Antibody Fv design against a CdiI immunity protein domain-containing protein

The starting design was a 226-residue antibody Fv, set against helices and adjoining loops of a CdiI immunity protein domain-containing protein. All structures and binding changes here were computed, and none was measured at the bench.

Target: MNRVEALEQIITFGGFREEAFGELVNFAFDCEVELFEVNNDILEVVLKKYLSNFISSDELEEWANFIECRDDVNYAKVEGFIYALANPELMGKITDNKIYKMLEVLSAS

Starting design: VH: QVQLVQSGAEVKKPGASVKVSCKAFGYDFELQSIHWVRQAPGQGLEWVGWIIPLYGYTNYAQKFQGRVTMTRDTSISTAYMELSRLRSDDTAVYYCARMGKDNKGIEIWGQGTMVTVSS VL: DIQMTQSPSSVSASVGDRVTIACRASESVSSYRNWYQQRPGKAPQLLIYATSNLYSGVPSRFSGSGSGTDFTLTINSLQPEDFATYYCQQLYSDTMTFGGGTKLEIK

Co-folded model of the target and the binder:
Amino acid sequence: MNRVEALEQIITFGGFREEAFGELVNFAFDCEVELFEVNNDILEVVLKKYLSNFISSDELEEWANFIECRDDVNYAKVEGFIYALANPELMGKITDNKIYKMLEVLSAS
Amino acid sequence: QVQLVQSGAEVKKPGASVKVSCKAFGYDFELQSIHWVRQAPGQGLEWVGWIIPLYGYTNYAQKFQGRVTMTRDTSISTAYMELSRLRSDDTAVYYCARMGKDNKGIEIWGQGTMVTVSS
Amino acid sequence: DIQMTQSPSSVSASVGDRVTIACRASESVSSYRNWYQQRPGKAPQLLIYATSNLYSGVPSRFSGSGSGTDFTLTINSLQPEDFATYYCQQLYSDTMTFGGGTKLEIK
Repeated sequence: MNRVEALEQIITFGGFREEAFGELVNFAFDCEVELFEVNNDILEVVLKKYLSNFISSDELEEWANFIECRDDVNYAKVEGFIYALANPELMGKITDNKIYKMLEVLSAS
Repeated sequence: QVQLVQSGAEVKKPGASVKVSCKAFGYDFELQSIHWVRQAPGQGLEWVGWIIPLYGYTNYAQKFQGRVTMTRDTSISTAYMELSRLRSDDTAVYYCARMGKDNKGIEIWGQGTMVTVSS
Repeated sequence: DIQMTQSPSSVSASVGDRVTIACRASESVSSYRNWYQQRPGKAPQLLIYATSNLYSGVPSRFSGSGSGTDFTLTINSLQPEDFATYYCQQLYSDTMTFGGGTKLEIK
């Protein structure tokens, strides 16, 4: 599994997500190039995985924190959503109602 | 008391369709996903898909893509699973079910609906 | 897709015995490995979630363990009410896969 494949598995909550974390430690932390983009379609898929109970509130927060901490990930198009999910103490707890509201905003854009 | 109550047994011929209902009690139906799982006689469990009732989002197992449709009527807290172009190997008990958020296990099961497909 | 191999397919045991049921996933994909008990004519019931956690109301004679692709359900001191079929489950992305089941019969 290469670096881009590992980022994809982690960010999309792919079936090899745990393996991808293990592989990612084999690559240099610093990267001058953004290797993966988080767009509206990816965010929508992840939010639906939360609503279907395949990922927990803690996992969704950790996912957002992971994205914010990576220099090789571009999340500019969804930055506000990532910030809200990464900071539930500031932006409110992650709940089904909150995620439904995010999906409504995504569909309007 | 949280409960899922399903429609009665069905007997169908090959090529027909079946629509199984699942009525929810004791919780906010719109906010919780419903999963469908089937079990052929003497066989194991097989996941069919899920529906998120509020907006009707669905996801289907690849095996059932193109043959299964999941819908809901939020006014009566009822989910539906329709399976088309039935084959004899679709004979199974069909369960609707609800997963727990944190444990990711299926905590609540309907009583099951036997669907028999025979010529 | 993830394939789940569950063994044995059936086991005969006596009350008081220790029984171990094994499950192997084709890929090591998560710690969310669940076990269900299904009595004849009933829907399955959750026993173990996330490999080793007992679900509410499940007797302490049940335990789960495992890592990687291999995980097990153990029943210590088998009781008459434990006569049932047991299924493992693995979550995978936005799908789930069940093992083929193990029928536990009393001698």

Numbering is sequential along each chain rather than by an antibody scheme. Binder residues are marked heavy or light, and all others belong to the target.

The target stretch from Y50 to I55 lay at the centre, with F54 surrounded by heavy H35, heavy W50, heavy K104 and light L91. On one side, CDR-H1 and CDR-H2 gathered around Y100. On the other, the light chain met G15, F16 and K49. From CDR-H3, heavy K101 and heavy K104 formed salt bridges with D96 and E59, respectively. Each mutant was made from, and compared with, the best design so far, called the parent.

1. Light Y92→I replaced a CDR-L3 ring that rested on target G15. The upshot was about the same predicted binding, and the parent stayed. Isoleucine only grazed G15, which suggested that the ring's contact there contributed little.

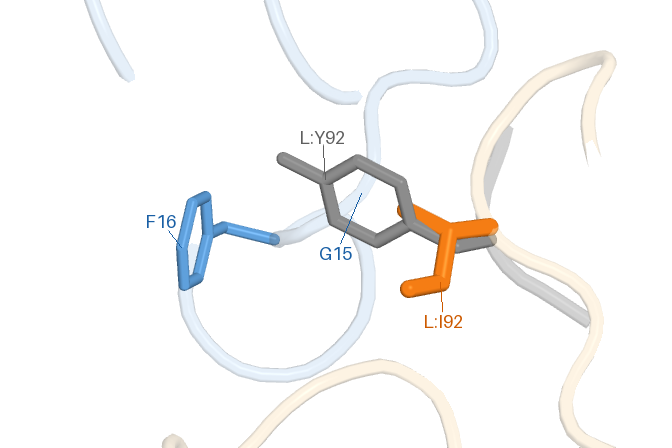
Light Y92→I, with the old side chain gray, the new one orange and target G15 and F16 blue. Each close-up shows one of several predicted models, with close polar atoms joined by dashes; some don't hold up in repeat predictions, and the text doesn't count them.

2. Light D94→Y changed a CDR-L3 aspartate lying against target K49. This replacement worsened predicted binding greatly and was dropped. The mutant could not be placed reliably, so its contacts were unknown. A small acidic side chain may have suited the neighbouring lysine better than a bulky, neutral ring.

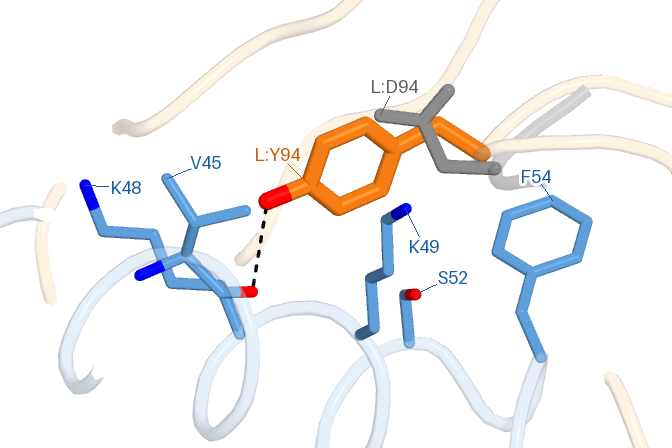
Light D94→Y beside target K48, K49 and F54.

3. Heavy K101→R exchanged the CDR-H3 lysine that bridged to target D96, lay against Y50 and N53, and hydrogen-bonded to N53 and the Y50 backbone. What it did to predicted binding was improve it, and the mutant became the parent. Arginine kept the D96 and Y50 contacts and traded those with N53 for a hydrogen bond to the I55 backbone. Its broad guanidinium group probably helped by engaging two backbone sites and a carboxylate at once.

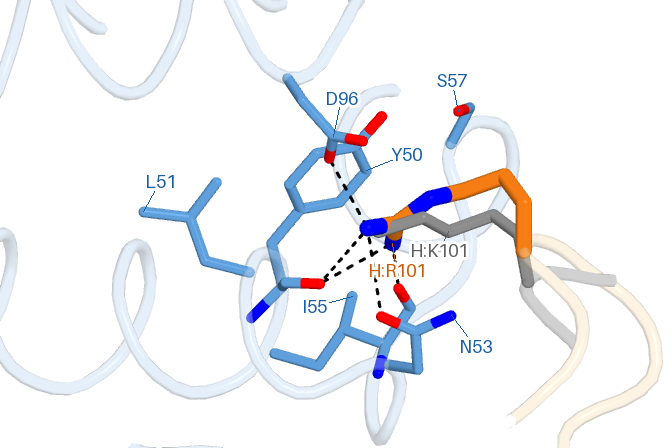
Heavy K101→R among target Y50, N53, I55 and D96.

4. Light S93→F removed a CDR-L3 hydroxyl that hydrogen-bonded to target K49. With this replacement, predicted binding weakened sharply, and the parent was retained. No dependable pose emerged. Phenylalanine cannot make that side-chain bond, and its ring may also have crowded the target loop from F13 to G15.

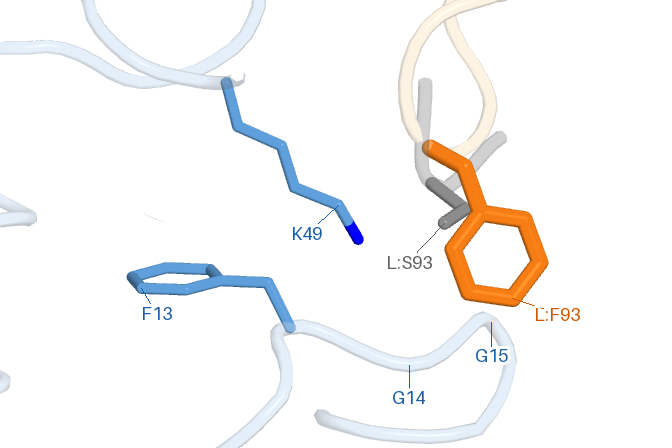
Light S93→F near target F13, G14, G15 and K49.

5. Heavy D102→W put a large indole in place of a CDR-H3 aspartate that only brushed target S56 and S57. Modelling suggested much looser binding than the parent's, and the mutant was set aside. Its placement was too uncertain to show why, but a lightly contacting position need not have room for tryptophan.

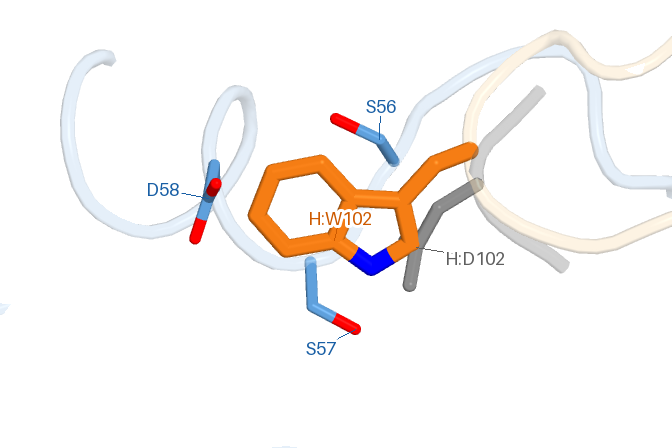
Heavy D102→W laid onto the parent's pose, near target S56, S57 and D58.

6. Heavy L31→H / light S93→D / light D94→P changed a CDR-H1 leucine against target N97 and Y100, the serine bonded to K49, and the aspartate against K49 and F54. When these went in, predicted affinity fell steeply, and none was kept. There was no trustworthy pose to inspect. Proline may have distorted CDR-L3, though the loss could not be assigned to one replacement.

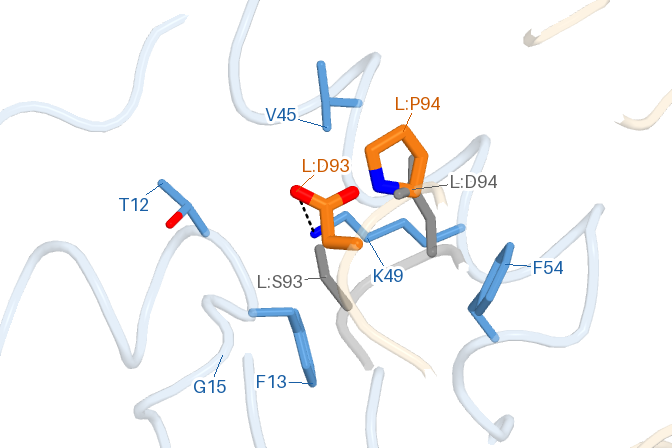
Light S93→D / light D94→P near target F13, G15, K49 and F54.

7. Heavy R101→S shortened the arginine that held target D96 and the backbones of Y50 and I55. The result was a mutant predicted to bind worse, so arginine stayed. Serine made only glancing contact with N53, and the backbone of heavy M99 lost its hydrogen bond to that residue. The site appeared to need both reach and positive charge.

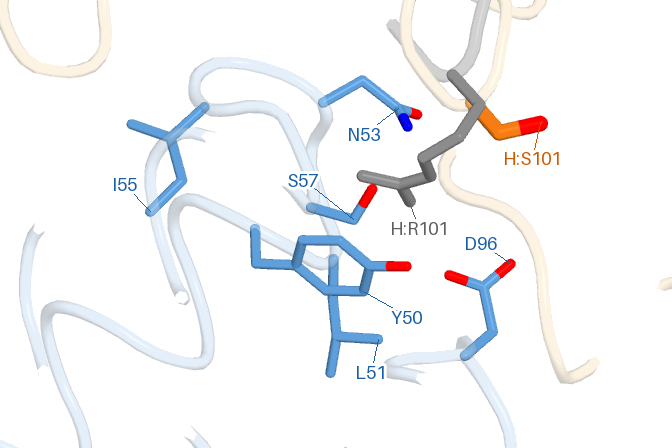
Heavy R101→S among target Y50, N53, I55 and D96.

8. Heavy W50→S removed a CDR-H2 ring resting on target S52. This replacement tended to leave predicted binding alone, and the parent stood. Serine scarcely reached S52, heavy I52 lost its contact there, and heavy M99 lost its bond to N53. Meanwhile heavy S33 bonded to the L51 backbone and heavy R101 settled against N53, perhaps offsetting the losses.

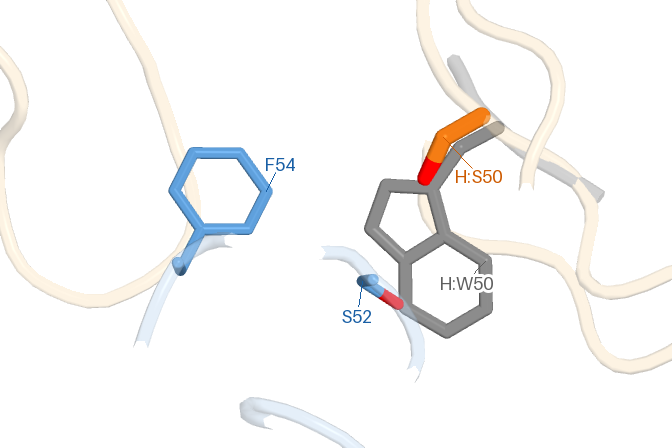
Heavy W50→S beside target S52 and F54.

9. Heavy L54→R introduced a charge where a CDR-H2 leucine lay on target Y100. Its predicted effect was to improve binding, making this the new parent. Arginine still lay on Y100, while heavy M99 lost its backbone bond to N53, so the contacts did not explain the gain. Attraction of the cation to the aromatic ring or to nearby E104 was one possibility.

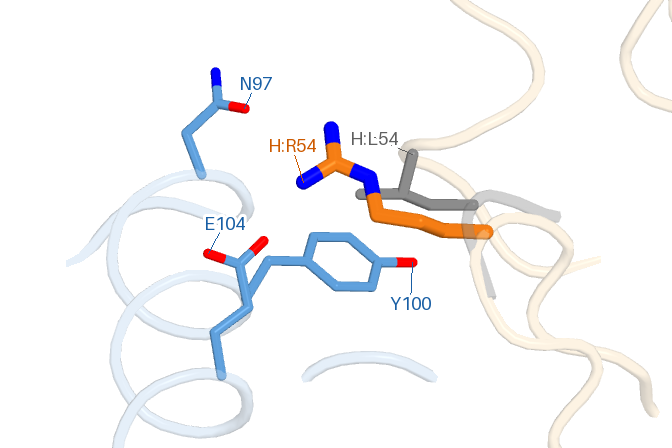
Heavy L54→R near target N97, Y100 and E104.

10. Heavy Y57→D / heavy K104→Q / light T95→P altered three loops. The tyrosine had leaned on target K48, and the threonine had grazed F54. The lysine had bridged to E59, bonded to the F54 backbone and lain along F54 and I55. With these replacements, predicted binding weakened greatly, and the parent remained. No reliable pose was found. Losing the salt bridge or constraining CDR-L3 could have mattered, but neither was tested alone.

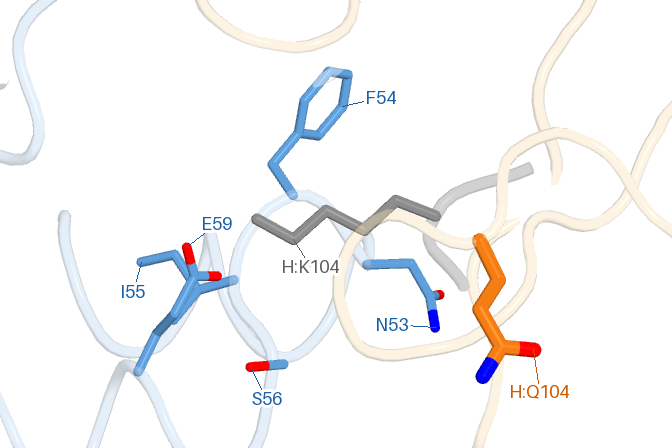
Heavy K104→Q laid onto the parent's pose, near target F54, I55 and E59.

11. Light L91→T put a smaller, polar residue where a CDR-L3 leucine pressed against target F54. The modelled complex suggested looser binding, so leucine was kept. Threonine hardly reached the ring. Heavy-chain contacts also shifted, with heavy M99 meeting F54 and bonding to N53 as heavy S33 and heavy G100 lost their N53 bonds. Poorer hydrophobic cover of F54 was the likely cost.

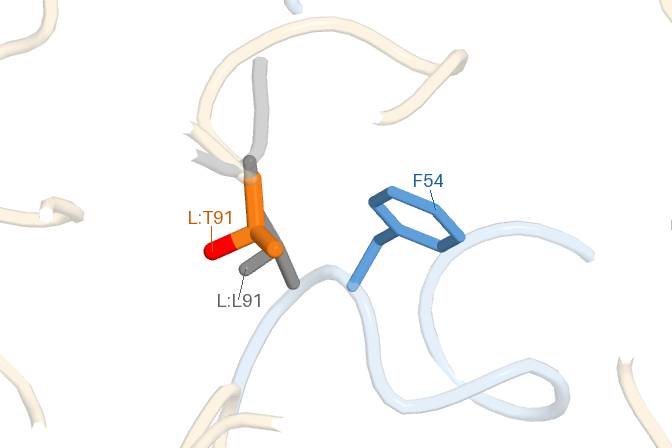
Light L91→T beside target F54.

12. Heavy L31→I / heavy S33→A / light Y92→I changed the leucine on target N97 and Y100, a serine that touched S52 and bonded to N53, and a tyrosine by then without steady contact. When they were introduced, predicted affinity rose, and the mutant became the parent. Heavy I31 met D96 and bonded through its backbone to Y100, heavy A33 stayed on S52, and light I92 skimmed G15. New hydrogen bonds joined heavy R54 to N97 and light S93 to the F13 backbone. Light Y92→I had been neutral earlier, which pointed tentatively to the CDR-H1 pair.

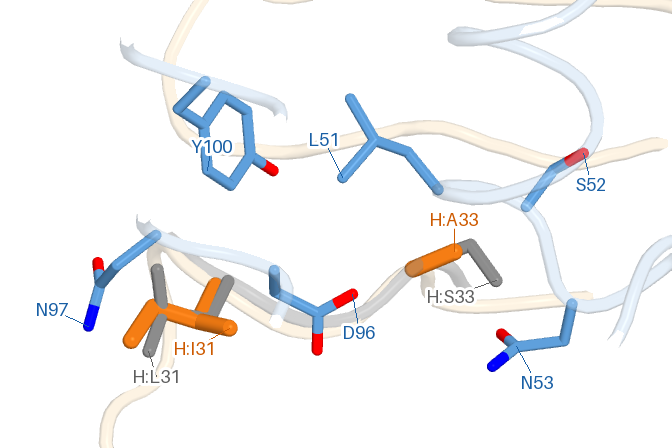
Heavy L31→I / heavy S33→A near target S52, N53, D96 and Y100.

13. Heavy I31→L / heavy Y55→L / heavy Y57→D reverted the isoleucine at target D96 and Y100 and replaced two CDR-H2 tyrosines. The first had touched Y100 and bonded to E104, and the second had rested on K48. The upshot was better predicted binding, and all three were carried forward. Both leucines lay on Y100, and heavy D57 formed a salt bridge with K48, although the E104 bond and the bond from heavy R54 to N97 disappeared. The new charge pair was a plausible but unisolated contributor. Heavy Y57→D was evidently tolerable here, despite its presence in mutant 10.

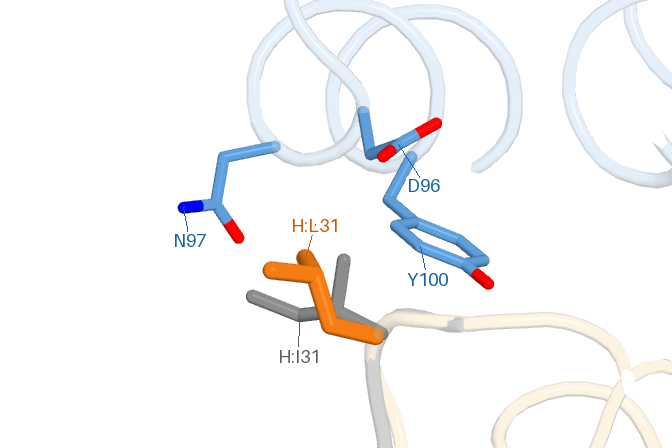
Heavy I31→L near target D96, N97 and Y100.

14. Light M96→I swapped a flexible CDR-L3 side chain on target F54 for a branched one. This replacement left predicted binding essentially alone and was not adopted. Isoleucine also sat against F54, so either hydrophobic shape seemed adequate.

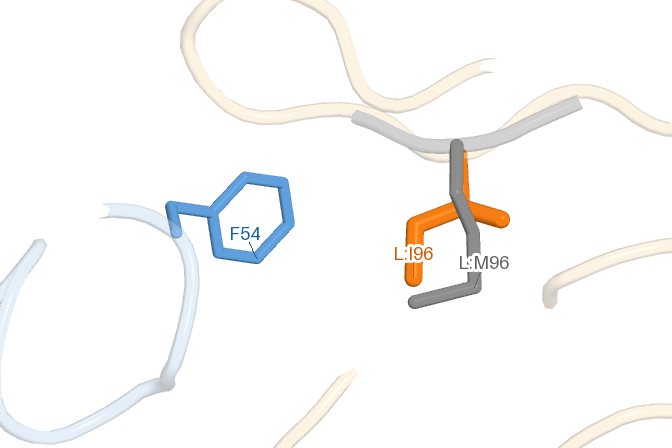
Light M96→I beside target F54.

15. Light L91→W enlarged the leucine against target F54. What it did to predicted binding was reduce it, and the parent stayed. Tryptophan kept the contact and added a hydrogen bond to the F54 backbone. Despite other added contacts, heavy R101 lost its bond to I55, and heavy D102 lost its hold on S56 and the S57 backbone. The extra bulk may have displaced CDR-H3. Together with the threonine result, this suggested a site sized for leucine.

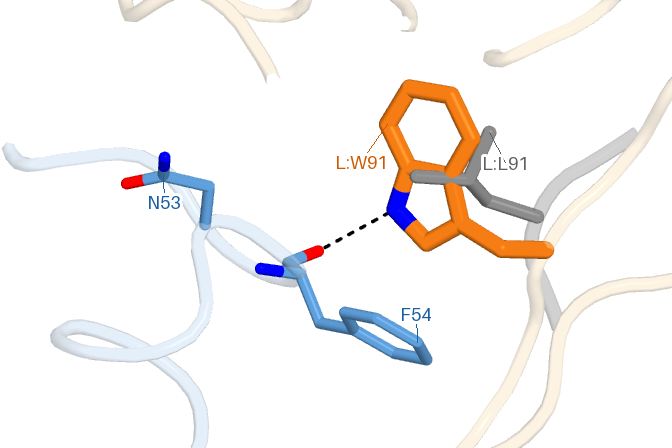
Light L91→W beside target N53 and F54.

16. Heavy R54→V put a short, neutral residue in place of the arginine on target Y100. The modelled complex indicated looser binding, and arginine was retained. Valine still touched Y100, but heavy E30 and heavy L31 lost their backbone bonds to it, and heavy I52 left it too. New contacts with N97, S52 and K48 apparently did not compensate. Having outperformed both leucine and valine, arginine probably offered useful length or charge.

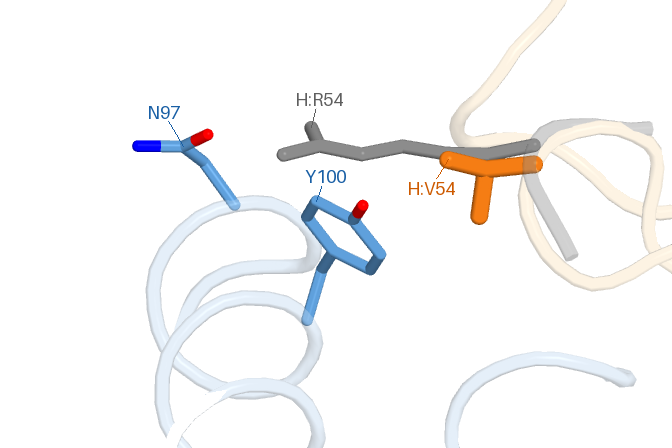
Heavy R54→V near target N97 and Y100.

17. Heavy M99→Y / heavy R101→F / heavy D102→H placed three rings in CDR-H3. The methionine had touched target N53, the arginine had held Y50, I55 and D96, and the aspartate had met S56 and bonded to S57. When the rings went in, predicted affinity fell far below the parent's, and the mutant was discarded. Its pose was unresolved. Lost polar contacts and added bulk were likely causes, in line with mutants 7 and 5.

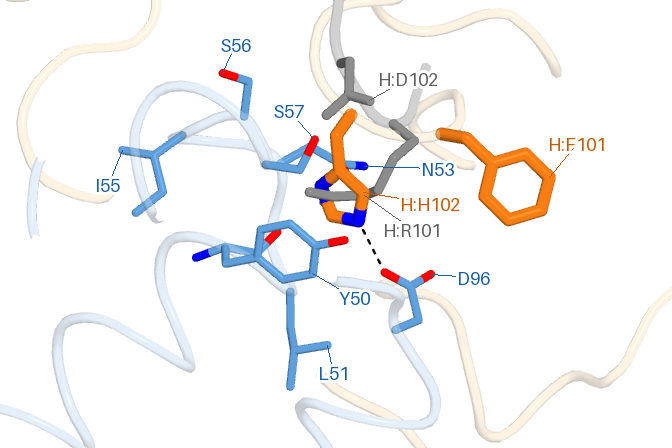
Heavy R101→F / heavy D102→H near target Y50, I55, S56, S57 and D96.

18. Light V29→R lengthened a CDR-L1 residue lying on target F16. With this replacement, predicted binding held steady, and the parent was kept. Arginine stayed on F16 and bonded to the G15 backbone, and light S31 gained a backbone bond to E18. Light S30 lost its own bond to G15, so the changes may have cancelled out.

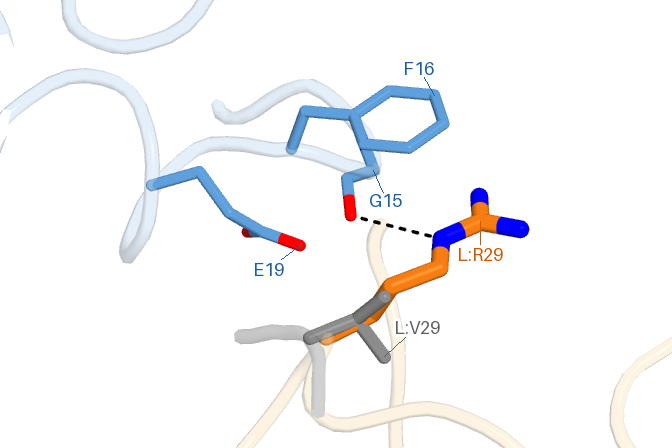
Light V29→R near target G15, F16 and E19.

The best design was mutant 13, predicted to bind far better than the start and with a confidently modelled interface. It carried heavy S33→A / heavy L54→R / heavy Y55→L / heavy Y57→D / heavy K101→R / light Y92→I.

Final design: VH: QVQLVQSGAEVKKPGASVKVSCKAFGYDFELQAIHWVRQAPGQGLEWVGWIIPRLGDTNYAQKFQGRVTMTRDTSISTAYMELSRLRSDDTAVYYCARMGRDNKGIEIWGQGTMVTVSS VL: DIQMTQSPSSVSASVGDRVTIACRASESVSSYRNWYQQRPGKAPQLLIYATSNLYSGVPSRFSGSGSGTDFTLTINSLQPEDFATYYCQQLISDTMTFGGGTKLEIK

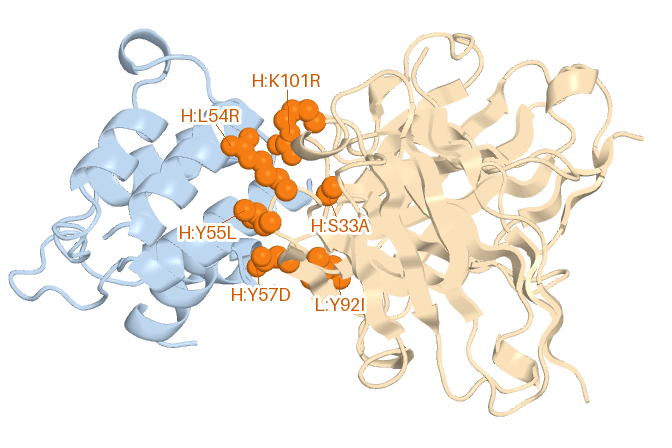
The whole final complex, with the target pale blue, the binder pale orange and side chains that differ from the start as orange spheres.

The predictions favored hydrophobic cover for target F54 and Y100, surrounded by matched charges. At F54, that meant a medium-sized leucine at light 91 and methionine or isoleucine at light 96, with heavy H35 alongside. At Y100, it meant arginine at heavy 54 among aliphatic residues at heavy 31, 52 and 55. Arginine at heavy 101 paired with D96 while bonding to the target backbone. Lysine at heavy 104 faced E59 and aspartate at heavy 57 faced K48, although neither position was varied alone.

Small polar residues were favored over large rings at light 93, light 94 and heavy 102. The predictions also argued against shortening either arginine or moving light 91 to a smaller polar or larger aromatic residue. Proline in CDR-L3 was suspect, though tried only in combinations. Heavy 50, light 29 and light 92 tolerated the replacements tried and appeared to offer more freedom.